Q: The target is Protein PIP-1 from Sus scrofa: LECFQCQRVSASGVCESGKSFCQTQGSQQCFLRKVYEGDTVSYGHQGCSSLCVPMKFFRPNVTVDFRCCHDSPFCNKF

The starting minibinder is: GKEIKELFKDFSGEELFHIIMAAIFAPGGFEKAEKVVNKLPPEKAKKGRKLLAEIRKIHPHYSEKLSPEEKELLRDLIPYLNEHDQELVRLFIQ

The two are predicted to dock like this:
Amino acid sequence: LECFQCQRVSASGVCESGKSFCQTQGSQQCFLRKVYEGDTVSYGHQGCSSLCVPMKFFRPNVTVDFRCCHDSPFCNKF
Amino acid sequence: GKEIKELFKDFSGEELFHIIMAAIFAPGGFEKAEKVVNKLPPEKAKKGRKLLAEIRKIHPHYSEKLSPEEKELLRDLIPYLNEHDQELVRLFIQ
């Protein structure tokens, strides 16, 4: 499955570094990580991973949201 | 502490990041971390469950305030991680 790959996605959805694609191998899924400062997305990260589990990490002023998908090509769109 | 750090050598940085951050910062975190561990090969999954058992000793339940032991664990984790995960962990320690 082909996924977006991006080391840093800006708050506006533009890949600032490492823009590419990856193909999932074996048990990998597409992933999308969004980092929020308060209620506002600050940046993200896209790629392929075998360790993706949907979850959120919480701190008082920061939230990280992990999403995993494998249902369609490029499903990890920002 | 020191026993947890010895276990880091058995894992990749990606594995450590997902297991430890889930355990400490996710609601239902040990359940989530176990799901990550269960994605590993059987021998490594056994070591992952041992790692979680040691983490549970210093982090028995979710709290907004990090203990000195939790902060030390997270600082010890940083050198094993890629640049993006290091940035995130540093943000979470603050």

A: All structures and binding outcomes here are computed, not measured.

Q: What do E14→T and M21→R in binder helix 2 do, alongside L91→I in helix 6?

A: Predicted binding is far weaker, so the starting design remains the baseline. No reliable pose emerges. Putting charge where methionine meets target F57 may be costly, but no swap is isolated.

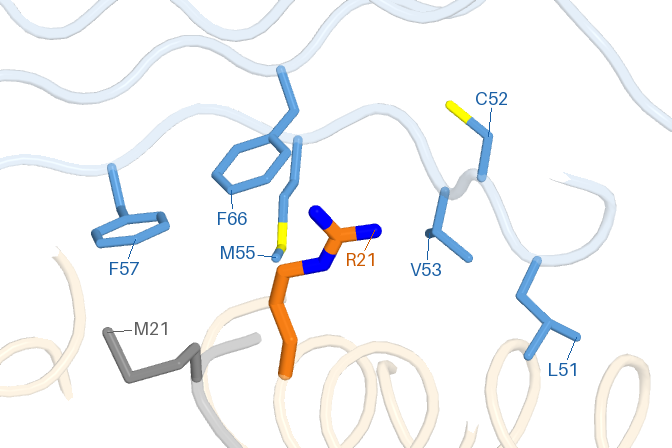
M21→R near target M55 and F57, with the old side chain gray, the new orange and target residues blue. Here and below, any dashes link polar atoms that lie close in one sampled model; some don't hold up in repeat predictions, and the text doesn't count them.

Q: And H18→W with F25→Y, both in helix 2?

A: Predicted binding is essentially unchanged, and neither is kept. Tryptophan adds target C52 and M55 to histidine's L51 and F66, while tyrosine preserves phenylalanine's contacts. Losses elsewhere may offset the gain.

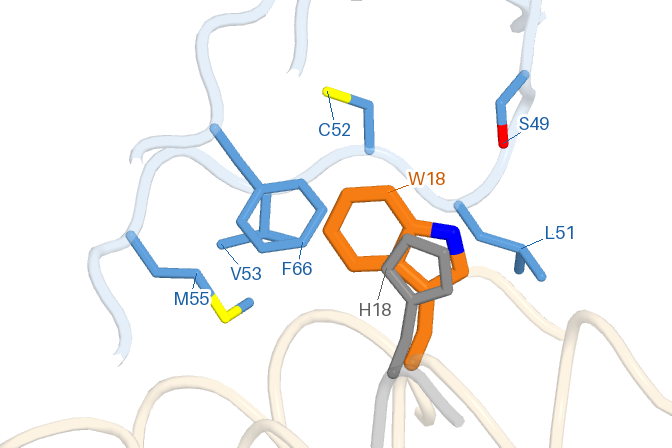
H18→W near target L51, C52, M55 and F66.

Q: What about D10→E, E15→F and K39→Q, across helices 1 to 3?

A: The modelled interface deteriorates. Position 10 still has no steady contact and 15 still meets target L51. Glutamine loses lysine's packing against target L51 and V53, perhaps for lack of reach.

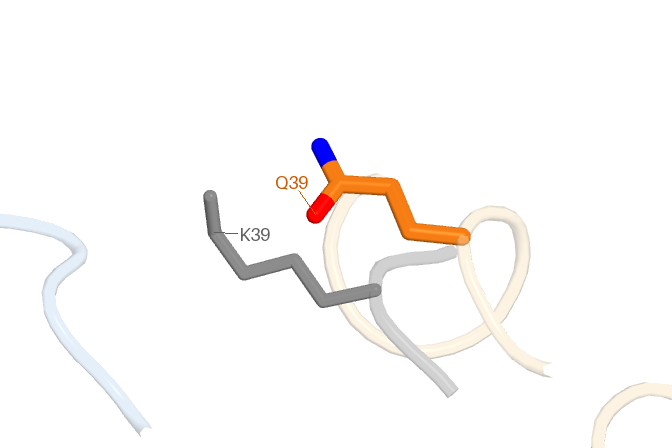
K39→Q, with the old binder overlaid on the new pose.

Q: How do P27→Y in a loop, V36→F in helix 3 and H84→Q in helix 6 fare?

A: The predicted effect is neutral, so the baseline stands. Both rings retain their predecessors' partners. Glutamine gains hydrogen bonds to the target backbone at C6 and Q7, but bonds to target S49 and P54 disappear elsewhere.

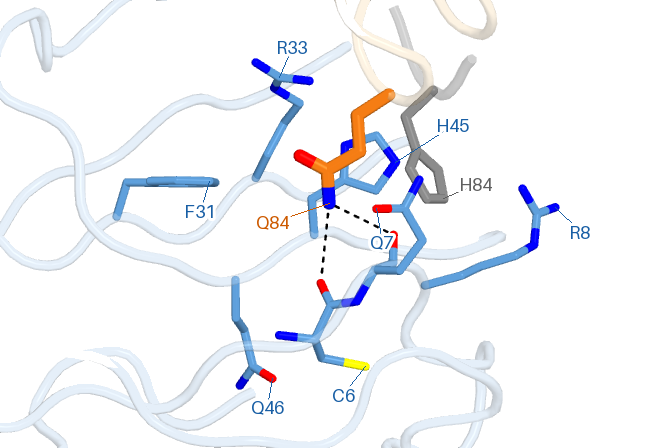
H84→Q near target C6, Q7 and H45.

Q: And V36→Y with F92→Q in helix 6?

A: This design is expected to be a far weaker binder and has no dependable pose. Binder F92 normally nestles among target F57, R59, V62 and V64, a largely greasy patch that probably suits glutamine poorly. Tyrosine may contribute too.

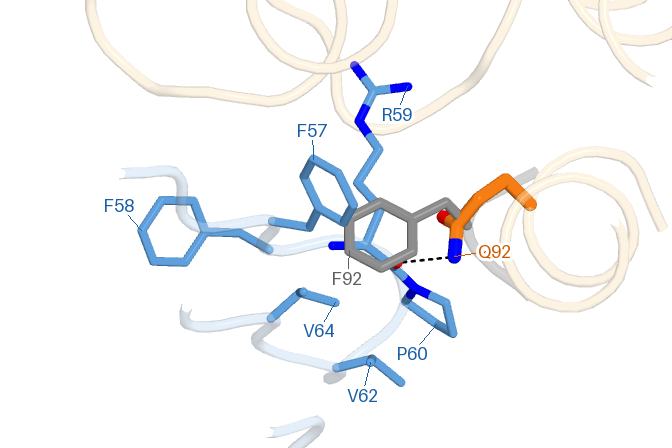
F92→Q near target F57, R59, V62 and V64.

Q: What follows from M21→L and the loop swap A26→S?

A: Predicted binding is slightly weaker. Leucine keeps methionine's contact with target F57, while serine trades alanine's for a hydrogen bond to the target's K56 backbone. Binder K32 loses its bond to target P54.

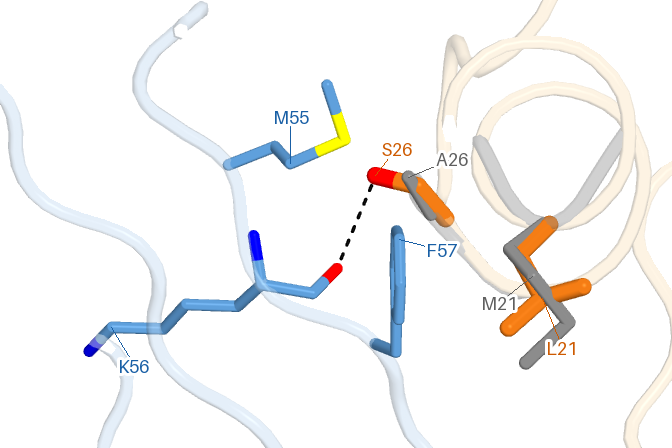
A26→S and M21→L near target M55, K56 and F57.

Q: What of E14→L, H18→V and the loop swap Y62→L?

A: They are predicted to impair binding. The leucines lack the polar groups that bond to target S49 and F58, and valine misses target L51. Binder F25 also loses its backbone bond to target F58.

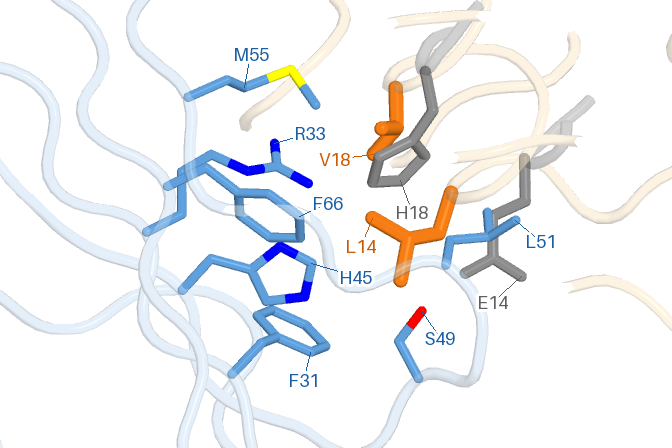
E14→L and H18→V near target F31, S49, L51 and F66.

Q: And E15→F with D85→E in helix 6?

A: Predicted binding stays about level, and neither carries forward. Position 15 still touches target L51, while 85 loses its salt bridge to target R33. New hydrogen bonds elsewhere, to target S50 and Q7, may compensate.

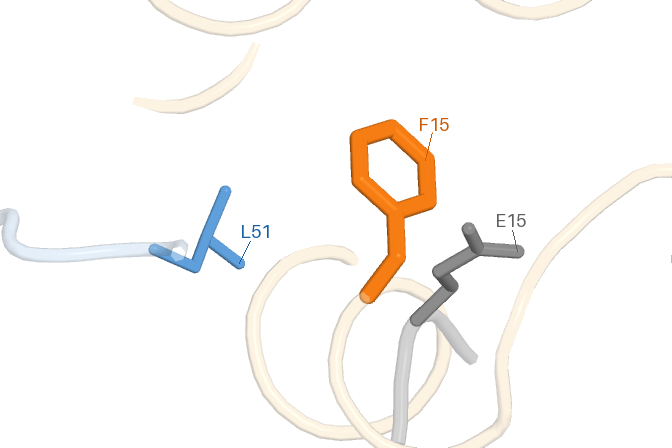
E15→F beside target L51.

Q: How about H18→W with the loop swaps A26→W and E64→K?

A: Predicted binding is stronger, making this the baseline. Both tryptophans reach target M55, with position 26 leaving target F57, and 64 keeps its backbone bond to target R59. Covering the hydrophobic methionine may help, though H18→W brings no gain in its earlier pairing.

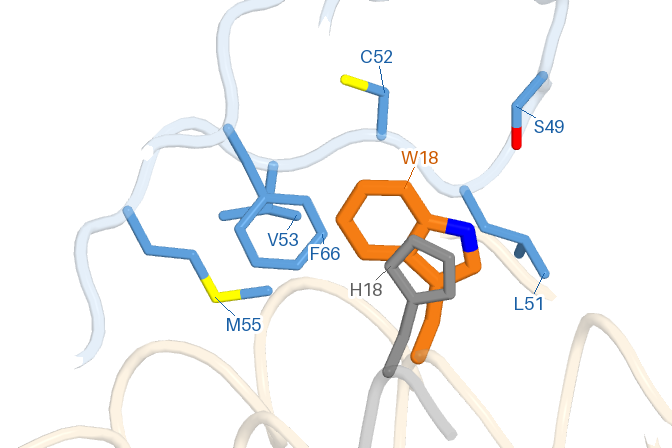
H18→W beside target L51, C52, M55 and F66.

Q: What do E14→S and H84→K do?

A: The predicted effect is negative. Serine loses glutamate's hydrogen bond to target S49. Lysine gives up histidine's bond to target H45 and brings positive charge near target R8, which probably repels it.

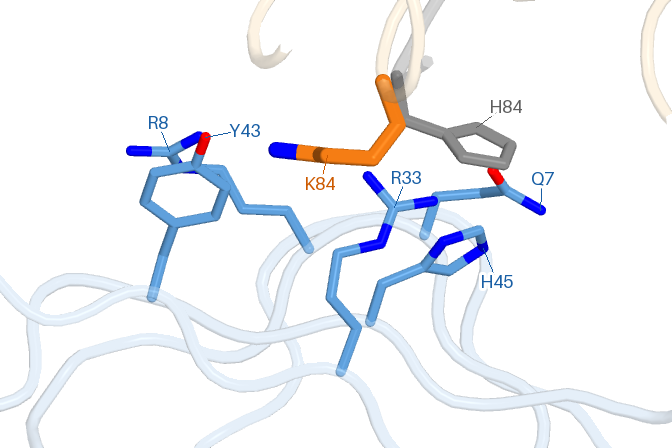
H84→K near target R8, Y43 and H45.

Q: And M21→Y, D85→Q and F92→W?

A: Predicted binding is far weaker, with no trustworthy pose. Larger rings may crowd target F57, which binder M21 and F92 both touch, and neutral glutamine cannot keep the salt bridge to target R33.

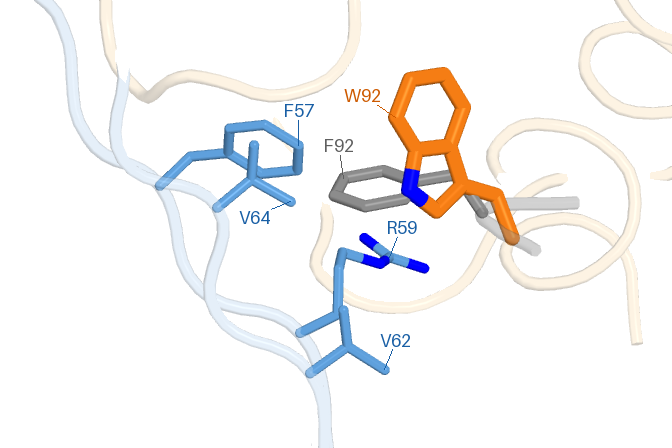
F92→W near target F57, R59, V62 and V64.

Q: What happens with V36→I and H84→F?

A: The modelled interface deteriorates sharply. Isoleucine retains target L51 and V53, but binder K32 and K35 lose hold of that V53. Phenylalanine touches more residues than histidine yet cannot hydrogen bond to target H45. Either change could matter.

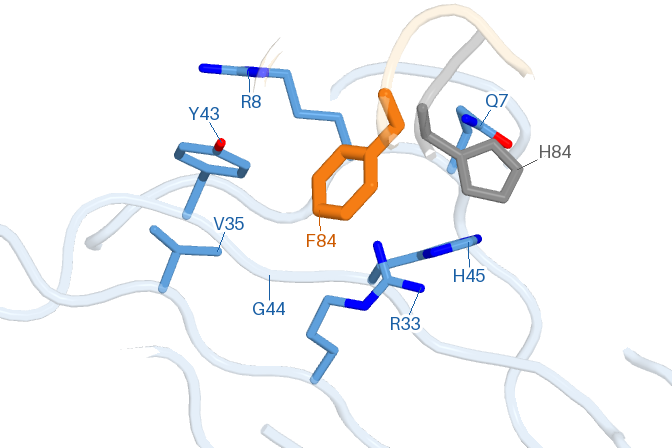
H84→F near target R33, Y43, G44 and H45.

Q: And H84→F with W18→D and W26→A?

A: This is expected to be a weaker binder. Aspartate sheds nearly all of tryptophan's hydrophobic contacts, alanine shifts from target M55 to F57, and phenylalanine again forfeits the bond to target H45.

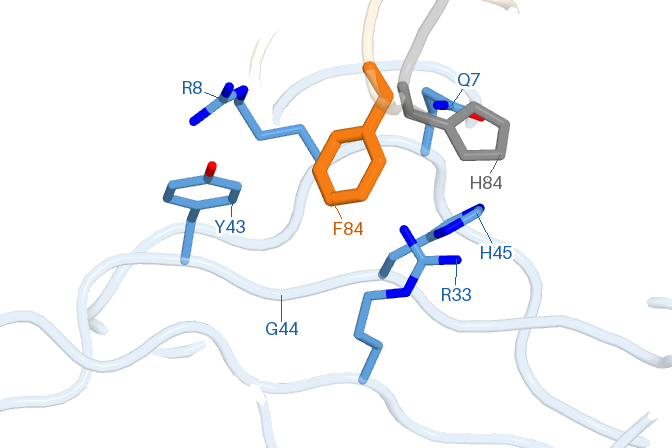
H84→F near target Q7, R33, Y43 and H45.

Q: What about K64→E and H84→E?

A: The modelled interface improves, and both enter the baseline. Position 64 bonds to target R59 through its backbone either way. Glutamate 84 leaves target H45 to rest against Q7. Negative charge may suit this arginine-rich surface, although no new salt bridge appears.

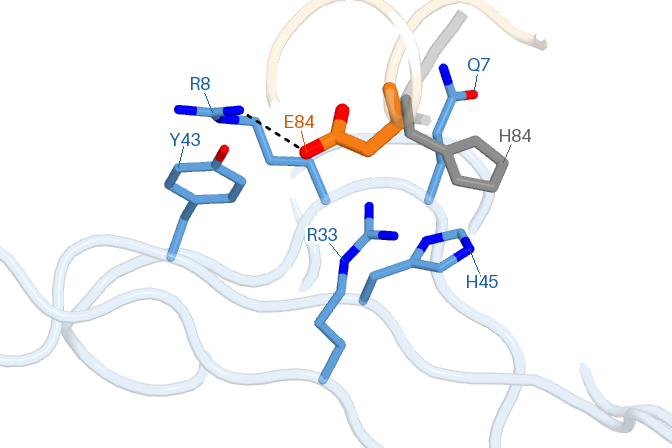
H84→E near target Q7, R8, R33 and H45.

Q: How do I20→V in helix 2, P27→K and L88→I in helix 6 fare?

A: Predicted binding is slightly stronger, and all are kept. Position 20 still lacks steady contact. Lysine reaches target F58, whereas proline only grazes K56. Branched isoleucine keeps target R33 and exchanges V64 for V35, possibly a snugger fit.

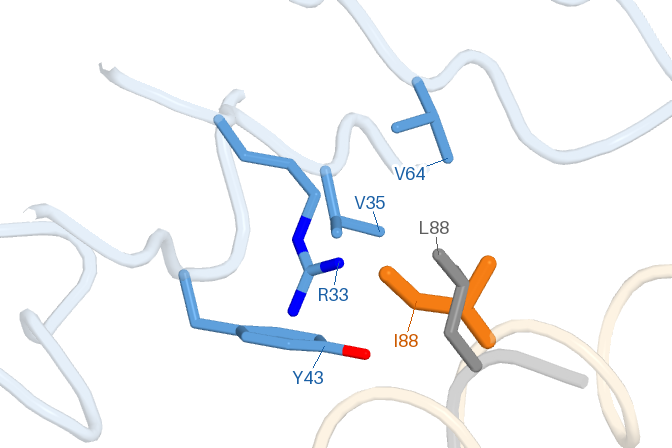
L88→I near target R33, V35 and V64.

Q: And W18→H with W26→S?

A: They are predicted to improve binding and join the baseline. Of tryptophan's partners, histidine keeps only target F66, and serine merely brushes target M55. However, binder F17 regains target F57, and binder F25 recovers its backbone bond to target F58. Smaller residues may let helix 2 settle against that strand.

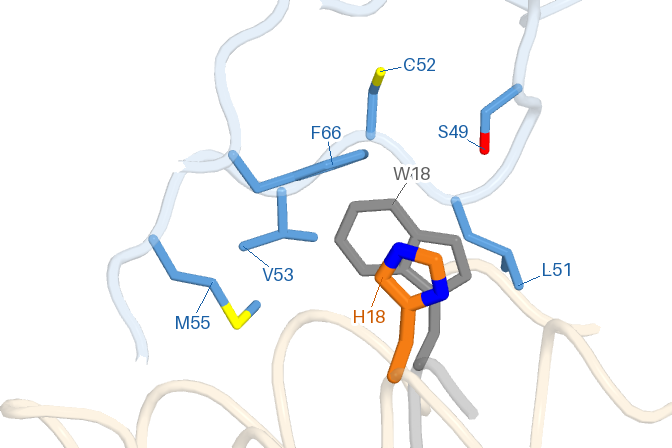
W18→H near target L51, M55 and F66.

Q: What comes of E15→I, E64→W and E84→T?

A: The predicted effect is slightly negative. Isoleucine keeps target L51, tryptophan loses target P60, and threonine bonds to target R33 instead of Q7. Removing negative charges may cost some attraction.

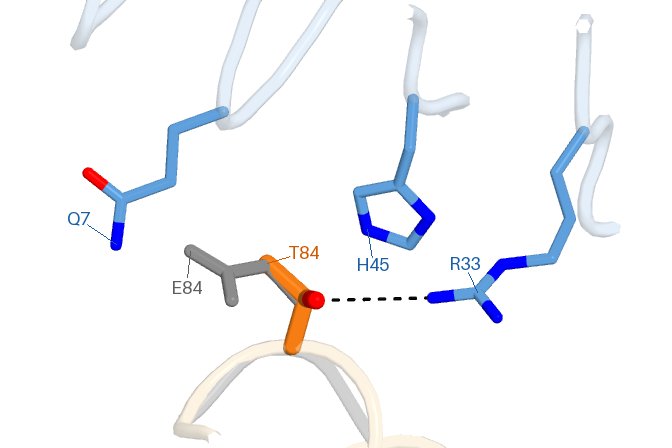
E84→T near target Q7, R33 and H45.

Q: And H18→Y, E84→N and L91→Y?

A: Predicted binding is weaker. The tyrosines add packing and hydrogen bond to target R33 and E37, respectively, while asparagine bonds to the target's Q7 backbone. Binder E87 and I88 lose target Y43 and V35, but the contacts don't clearly explain the decline.

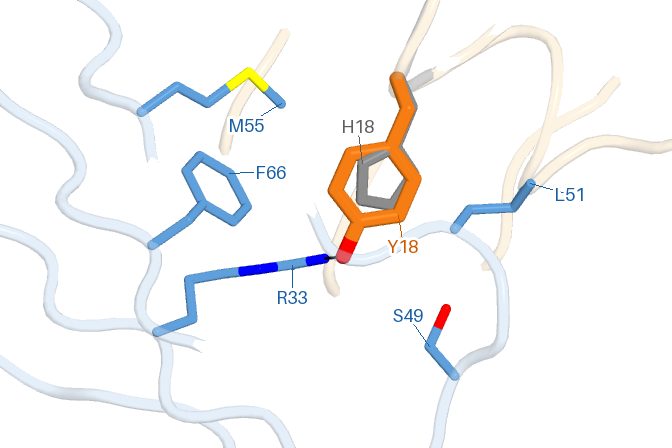
H18→Y near target R33, L51, M55 and F66.

Q: What about I88→Y, F92→W and I93→W in helix 6?

A: They are predicted to impair binding greatly. Tyrosine keeps isoleucine's partners, and position 93 finds no steady contact. Position 92 loses target V62 and its backbone bond to R59, while binder F25 loses its bond to target F58. The added bulk may disturb the fit.

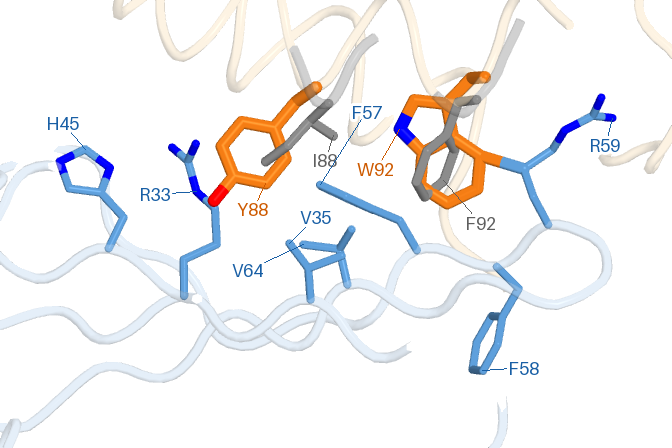
F92→W and I88→Y near target R33, V35, F57 and R59.

Q: Which design is best overall?

A: The one carrying I20→V, A26→S, P27→K, H84→E and L88→I, expected to be a far stronger binder than the start: GKEIKELFKDFSGEELFHIVMAAIFSKGGFEKAEKVVNKLPPEKAKKGRKLLAEIRKIHPHYSEKLSPEEKELLRDLIPYLNEEDQEIVRLFIQ

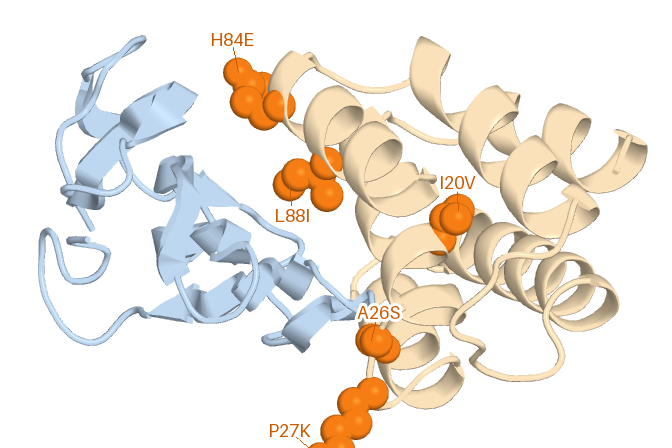
The final complex, with the target pale blue, the binder pale orange and changed side chains as orange spheres.

Q: What does this target want from a binder?

A: The predictions favor hydrophobic binder residues F17, M21, F25 and F92 around target F57, with backbone hydrogen bonds to target F58 and R59. Helix 3 lysines and binder V36 cover target V53, while binder E14 bonds to target S49. On helix 6, they favor acidic residues at 84, 85 and 87 facing target Q7, R33 and R8, beside an aliphatic residue at 88. At binder positions 18 and 26, histidine and serine ultimately outdo paired tryptophans, so more contact need not mean stronger predicted binding.

They disfavor replacing binder E14, M21 or F92, or putting lysine or phenylalanine at 84, though all of this evidence comes from combined swaps.